Student: The target is the hemerythrin-like domain-containing protein from Micromonosporaceae, and the binder is a nanobody.
Target sequence: MEAFQTIVSPDIVDVLRAEHLRIRQLCDDVRDQKRGALAALRHAVHLHQLGESAVAHPAVRNSGPAGDAIARACQAQGAELERTVTELERRGFDDGLAAVNRALLDHVTRQERDEFPLLRRHVSTQRLHMMSGTMHDVRVMAG
Starting nanobody: EVQLVESGGGVVQPGGSLRLSCVASRITDNLNVMAWYRQTPGNQRDWLATIIFETQRLYADSVKGRFTVSRDNAKNTVYLQMNSLRPEDTALYYCRDLLNQYWGQGTLVTVSS

The two are predicted to dock like this:
């Protein structure tokens, strides 16, 4: 099978939006004290940030100065989200989870309103599908 | 069409060092998400290292501690510093633009005992 063939499938924006929903569910699972939920949340947030850094942010920054500003803001919010997840236990359960939920809301809102529309406007459909493959490859590389 | 050009390959003795370079043919093409691979005859290309901008670097277990990937934005160049080279590091080395899916033509590294 040839890598990076364009097929009728979810593009990188569809994949990342689905990950936002999964991360929200994992935050609810942590709130409900489900076994293993915090480890799953940490892992999901880490892979999400790595994927965005590998494909979404670079492509949006390449679209010009407005895109550069948007992608840098989203990157900073994603880094803040990962920091709040890492510090959740140290802050205490209630305060830590509140910080995660706020950071998640800020990040998702900015991406879905500003970054993802710009990505779809400036990146061809074929390349958006190729980016899904690139994101998968980078996540495998990271282990 | 962007072309990637690797350089810096050559013949070294075991324990030696080499630095490979990868440049894009067009200055306007950013090398933001780049990886290094190597290939020996009869085998698939093996991934070695990936650099995402200046700050995030990933390595295959087989080269951790010996190889370092880096970039110089002013020169639009990505490097692979290879230290403590072994005969099994002998291969054709490729850079790859992961975002745009371009490969270079490769540069040969020979580590002879």
């Amino acid at each position: 099978m040839e890598a990076f063939q364009t097929i009728v499938s979810p593009d990188i924006v569809d994949v990342l939006r689905a990950e936002h929903l999964r991360i929200r569910q994992l935050c609810d699972d942590v709130r409900d004290q489900k076994r293993g939920a915090l480890a799953a949340l940490r892992h999901a947030v880490h892979l999400h940030q790595l994927g965005e850094s590998a494909v979404a942010h670079p492509a949006v920054r390449n679209s010009g100065p407005a895109g550069d500003a948007i992608a840098r803001a989203c990157q900073a919010q994603g880094a803040e989200l990962e920091r709040t997840v890492t510090e959740l236990e140290r802050r205490g359960f209630d305060d830590g989870l509140a910080a995660v939920n706020r950071a998640l809301l800020d990040h998702v809102t900015r991406q879905e309103r500003d970054e993802f529309p710009l990505l779809r406007r400036h990146v061809s459909t074929q390349r958006l599908h190729m980016m899904s493959g690139t994101m998968h490859d980078v996540r495998v590389m990271a282990g | 069409e962007v072309q990637l050009v690797e350089s810096g390959g050559g013949v070294v003795q075991p324990g030696g060092s080499l630095r490979l370079s990868c440049v894009a043919s067009r200055i306007t093409d950013n090398l933001n998400v780049m990886a290094w691979y190597r290939q020996t005859p009869g085998n698939q290309r093996d991934w070695l290292a990936t650099i995402i901008f200046e700050t995030q670097r990933l390595y295959a277990d087989s080269v951790k501690g010996r190889f370092t990937v880096s970039r110089d934005n002013a020169k639009n160049t990505v490097y692979l510093q290879m230290n403590s080279l072994r005969p099994e590091d002998t291969a054709l080395y490729y850079c790859r633009d992961l975002l745009n899916q371009y490969w270079g033509q490769g540069t040969l590294v020979t580590v002879s005992s």
The structures and the binding outcomes discussed here are all computed from models of the two proteins together, not measured.

Student: The first mutant carries L58Y, in CDR2. What does it do?

Tutor: It ranks about level with the current lead, so the starting design stays. L58 packs on the target's M141 and A142. Y58 keeps A142 but trades M141 for the target's L50. One apolar neighbour replaces another, which probably explains the even result.

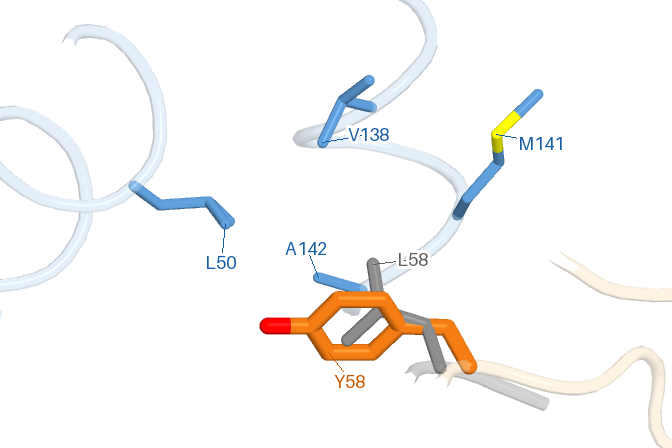
L58Y beside target residues L50, V138, M141 and A142, with the old side chain in gray, the new one in orange and the target in blue. Each close-up shows one of several predicted models, with close polar atoms joined by dashes; the discussion ignores those that don't recur across predictions.

Student: Next, I52L in CDR2 together with L98Y in CDR3?

Tutor: This mutant ranks far worse, and the lead is unchanged. In the lead, I52 packs on the target's S53 and A54, while L98 packs on M141 and its backbone hydrogen-bonds to T134. With both mutations, the model no longer settles on a trustworthy arrangement. Tyrosine's bulk may not suit the place L98 occupies, but the two changes come together, so neither can be blamed alone.

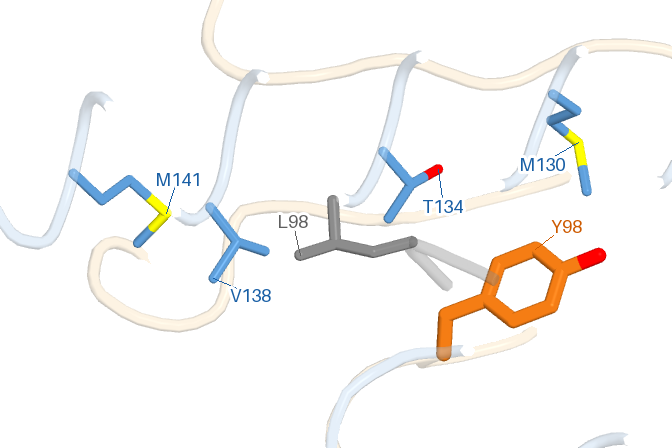
L98Y beside target residues M130, T134, V138 and M141.

Student: What about V33I in CDR1 with L98H and L99I in CDR3?

Tutor: Predicted binding is far weaker, and the lead stays. V33 sits against the target's A54 and P58, L98 against M141 and L99 against V55, all largely apolar contacts. The mutant has no reliable placement on the target. Histidine is more polar than leucine, which may hurt beside M141, though the trial can't separate the three mutations.

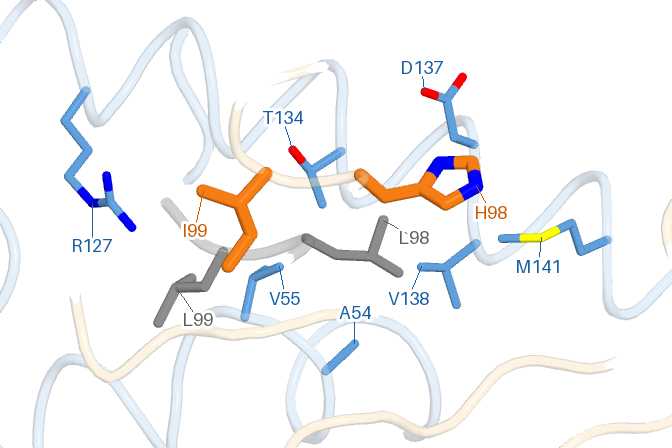
L98H and L99I beside target residues A54, V55, R127, T134, D137, V138 and M141.

Student: And L98M on its own?

Tutor: No real change: it ranks about the same and isn't carried forward. M98 still packs on the target's M141, and its backbone still hydrogen-bonds to T134. Methionine is also apolar and close to leucine in size, so it presumably does the same job.

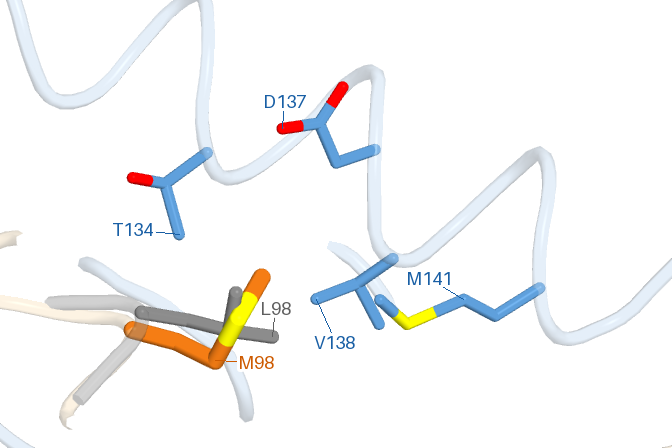
L98M beside target residues T134, D137, V138 and M141.

Student: Now V33T in CDR1, with R96W and L98Y in CDR3?

Tutor: The modelled interface deteriorates badly, and the lead holds. V33 and L98 both make apolar contacts in the lead, while R96 only grazes the target's D137. The model can't place this mutant with any confidence. Threonine puts a polar group where V33 meets A54 and P58, and tryptophan removes the positive charge near D137. Either could contribute, as could L98Y, and nothing here tells them apart.

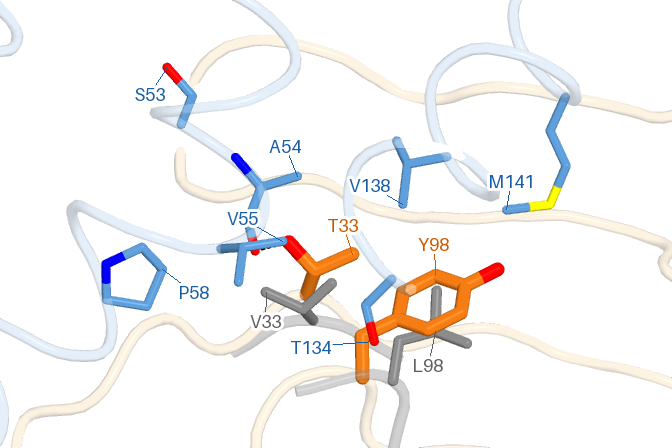
V33T and L98Y beside target residues S53, A54, V55, P58, T134, V138 and M141.

Student: What does R96K do by itself, also in CDR3?

Tutor: It ranks about the same, so the lead is kept. R96's slight touch on the target's D137 disappears, and the nearby N100 loses its hydrogen bond to R127. Since predicted binding hardly moves, neither contact seems to carry much weight in the prediction.

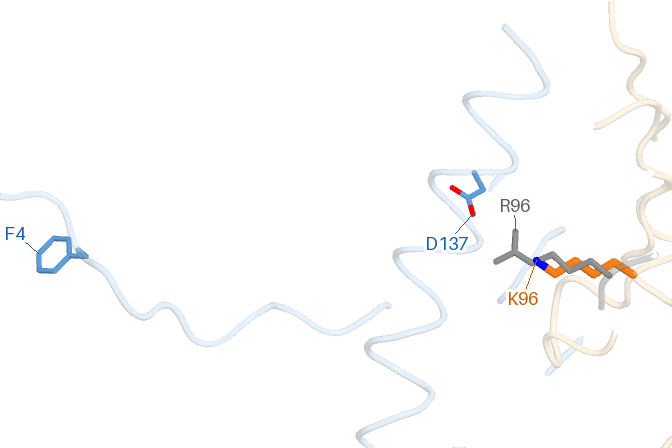
R96K beside target residues F4 and D137.

Student: The next mutant has F53Y in CDR2, plus R96F and L99R in CDR3.

Tutor: It ranks far worse and is dropped. F53 packs on the target's P58 and R61, and L99 on V55. The mutant gives no dependable pose. L99R is a plausible culprit, because it sets a charge against apolar V55, but F53Y and R96F change at the same time.

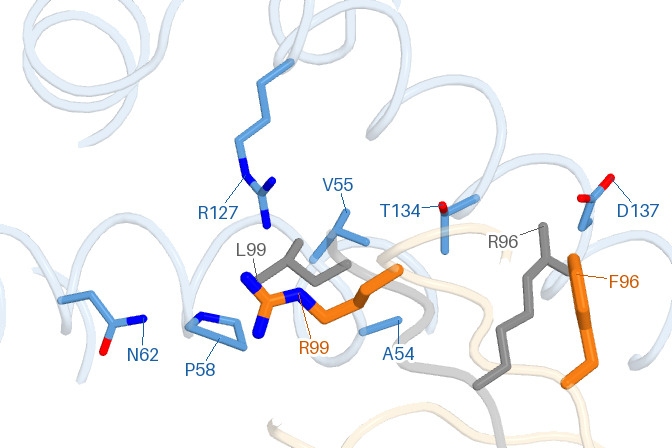
R96F and L99R beside target residues A54, V55, P58, N62, R127, T134 and D137.

Student: How does N100L fare, in CDR3?

Tutor: Predicted binding is essentially unchanged, and the lead remains. N100 hydrogen-bonds to the target's R127; L100 can only pack against it. Elsewhere, the binder's N32 gains packing on P58. The lost hydrogen bond may be offset by the new packing.

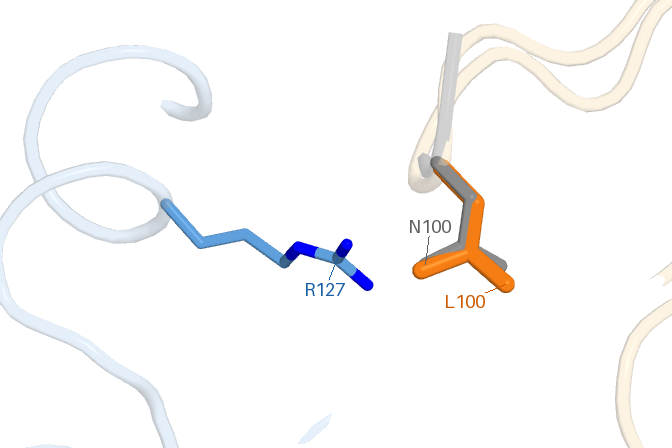
N100L beside target residue R127.

Student: And R96T with L99Y, both in CDR3?

Tutor: This one is predicted to diminish binding severely, so the lead stays. L99 packs on the target's V55, whereas R96 has only its weak touch on D137. The mutant's placement is unreliable. Tyrosine is larger and more polar than leucine, which may not suit the spot by V55, but R96T also removes a charge, so the cause stays open.

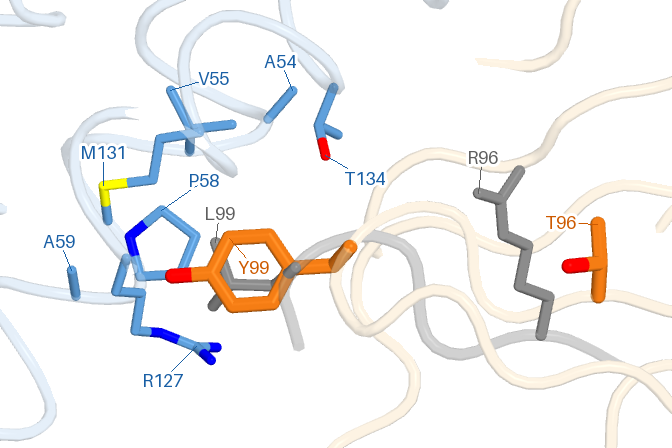
R96T and L99Y beside target residues A54, V55, P58, A59, R127, M131 and T134.

Student: Next, V33L in CDR1 with L98M in CDR3?

Tutor: It ranks better and becomes the current lead. L33 keeps the target's A54 and exchanges P58 for V138. M98 still packs on M141 and now on T134 too, in place of the backbone hydrogen bond. N32 also packs on P58. L98M alone is neutral, so the gain probably depends on V33L, whether by itself or through the pairing; leucine offers a larger apolar surface than valine.

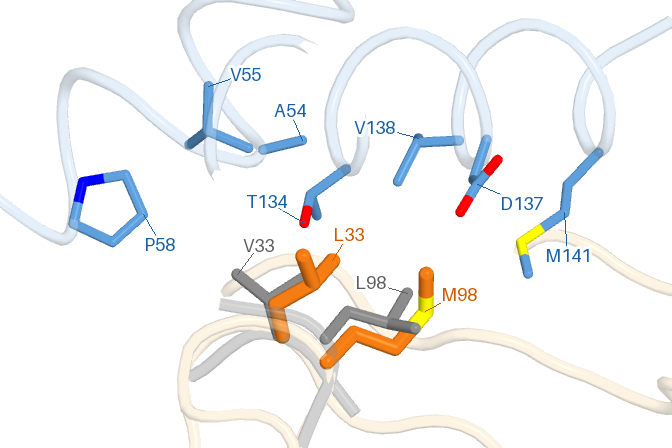
V33L and L98M beside target residues A54, V55, P58, T134, D137, V138 and M141.

Student: On that lead, what about N32M in CDR1 with T55Q and L58F in CDR2?

Tutor: It ranks far worse, and the V33L, L98M design stays in front. M32 still packs on the target's P58, and Q55 makes only faint contact with S53 and Q75, much as T55 does with Q75. F58 moves from M141 to L50 while keeping A142. T50 gains M141, but I52 loses S53. These modest shifts don't explain so large a drop.

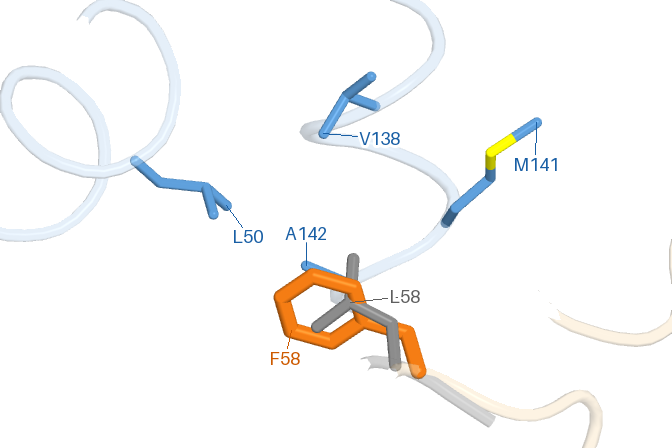
L58F beside target residues L50, V138, M141 and A142.

Student: Then N30F in CDR1 with F53L and L58K in CDR2?

Tutor: Predicted binding is far weaker, and the lead doesn't change. In the lead, N30 hydrogen-bonds to the target's N62, F53 packs on R61, and L58 packs on M141 and A142. The mutant has no trustworthy pose. Lysine brings a charge to an apolar patch, which probably doesn't help, but the trial can't isolate it from the other two mutations.

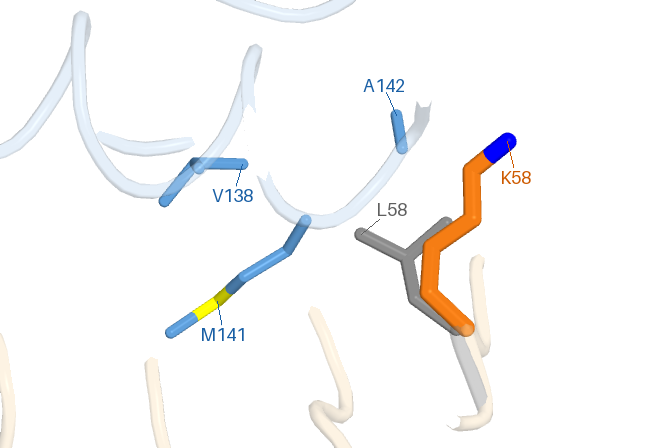
L58K, laid onto the earlier design's pose, beside target residues V138, M141 and A142.

Student: How about F53H and L58P in CDR2 with L99G in CDR3?

Tutor: It ranks worse, so the lead is kept. H53 leaves the target's R61 for S53, while P58 of the binder holds on to M141 and A142. G99 gives up V55 and only brushes R127 and M130. T50, I52 and Q101 pick up contacts with M141, V138 and M130 in turn, though I52 loses S53. Glycine has no side chain to fill L99's place, a likely but unproven part of the loss.

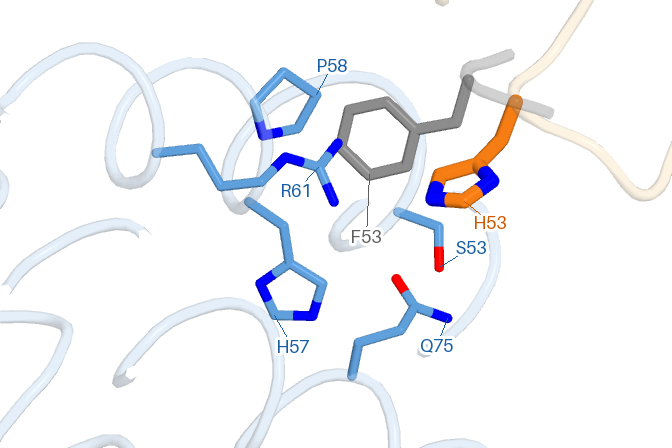
F53H beside target residues S53, H57, P58, R61 and Q75.

Student: And N30S in CDR1 with T55M and L58Q in CDR2?

Tutor: The modelled interface deteriorates sharply, and the lead stands. N30's hydrogen bond to the target's N62 and L58's packing on M141 and A142 are both at stake, while T55 barely meets Q75. No confident arrangement emerges. Glutamine is polar where L58 is greasy, a possible reason, but the three mutations arrive together.

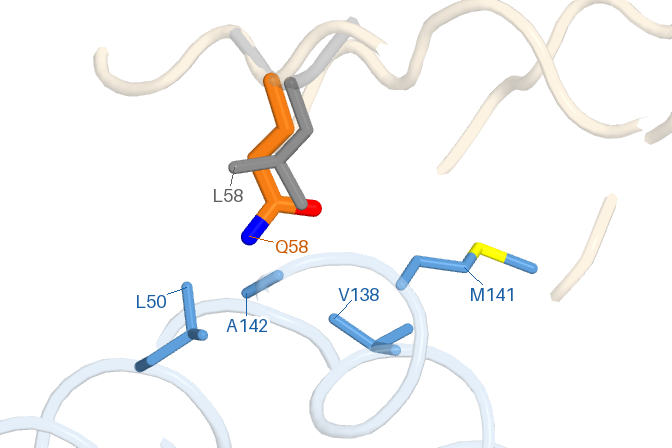
L58Q beside target residues L50, V138, M141 and A142.

Student: What does F53W do alone, in CDR2?

Tutor: It ranks better and becomes the current lead. F53 packs on the target's R61; W53 keeps that contact and adds H57 and Q75. As the only mutation, it earns the credit itself. Tryptophan's larger aromatic surface likely lets it cover more of the target.

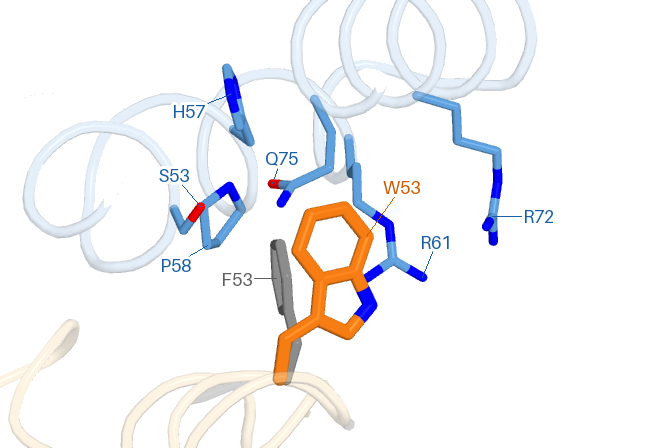
F53W beside target residues S53, H57, P58, R61, R72 and Q75.

Student: Now D29F and N32D in CDR1 with T55S in CDR2?

Tutor: Predicted binding is stronger, and this mutant takes over as the current lead. D29 has no steady contact, whereas F29 packs on the target's N62. D32 keeps P58 and adds a salt bridge with R61, a natural match of opposite charges. S55 loses T55's faint touch on Q75, and L99 gains P58. The new CDR1 contacts probably help, but the three mutations can't be ranked against each other.

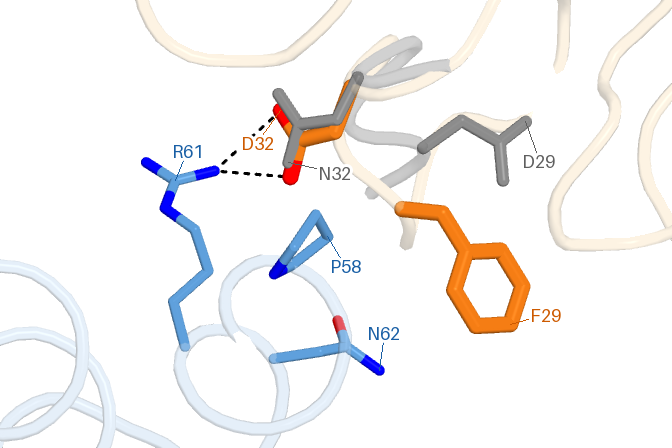
D29F and N32D beside target residues P58, R61 and N62.

Student: Which design is best overall?

Tutor: That latest mutant, which ranks far better than the start. It carries D29F, N32D, V33L, F53W, T55S and L98M.
Best design: EVQLVESGGGVVQPGGSLRLSCVASRITFNLDLMAWYRQTPGNQRDWLATIIWESQRLYADSVKGRFTVSRDNAKNTVYLQMNSLRPEDTALYYCRDMLNQYWGQGTLVTVSS

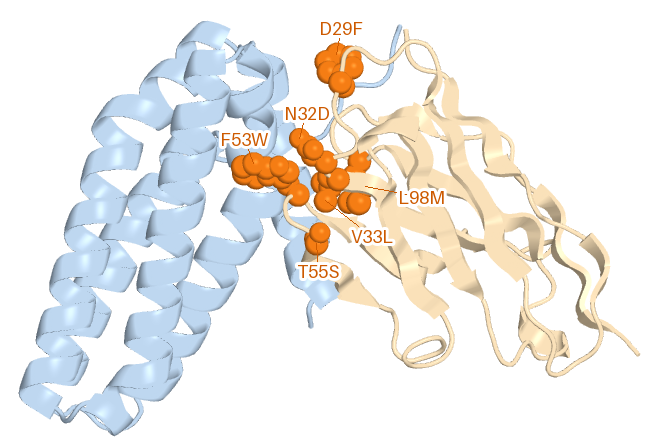
The whole final complex, with the target in pale blue, the binder in pale orange and the side chains that differ from the start as orange spheres.

Student: So what does this target want from a binder?

Tutor: The predictions favor a broad aromatic at 53, where W53 reaches the target's H57, P58, R61, A71, R72 and Q75. This is the clearest lesson, because F53W improves the ranking alone. They also favor apolar side chains at 33, 98 and 99. Leucine at 33 does well alongside M98, and leucine and methionine are interchangeable at 98 when tested singly. Every replacement of L99 sits in a losing mutant, always with other mutations, so keeping leucine is the cautious choice.

At 58, leucine or tyrosine serves; lysine and glutamine appear only in losing combinations, and so do phenylalanine and proline, so being apolar may not be enough. Near the target's R61 and R72, negative charge looks useful: D32 pairs with R61 and E54 with R72, though D32's share of the gain is unproven. F29 against N62 carries the same doubt.

Positions 96 and 100 tolerate R96K and N100L singly, so they seem to matter less, though bigger changes at 96 occur only in failing groups. What to avoid, with due caution, is polar or charged side chains in the apolar patch around V55, M141 and A142, and several simultaneous changes to residues that already pack well.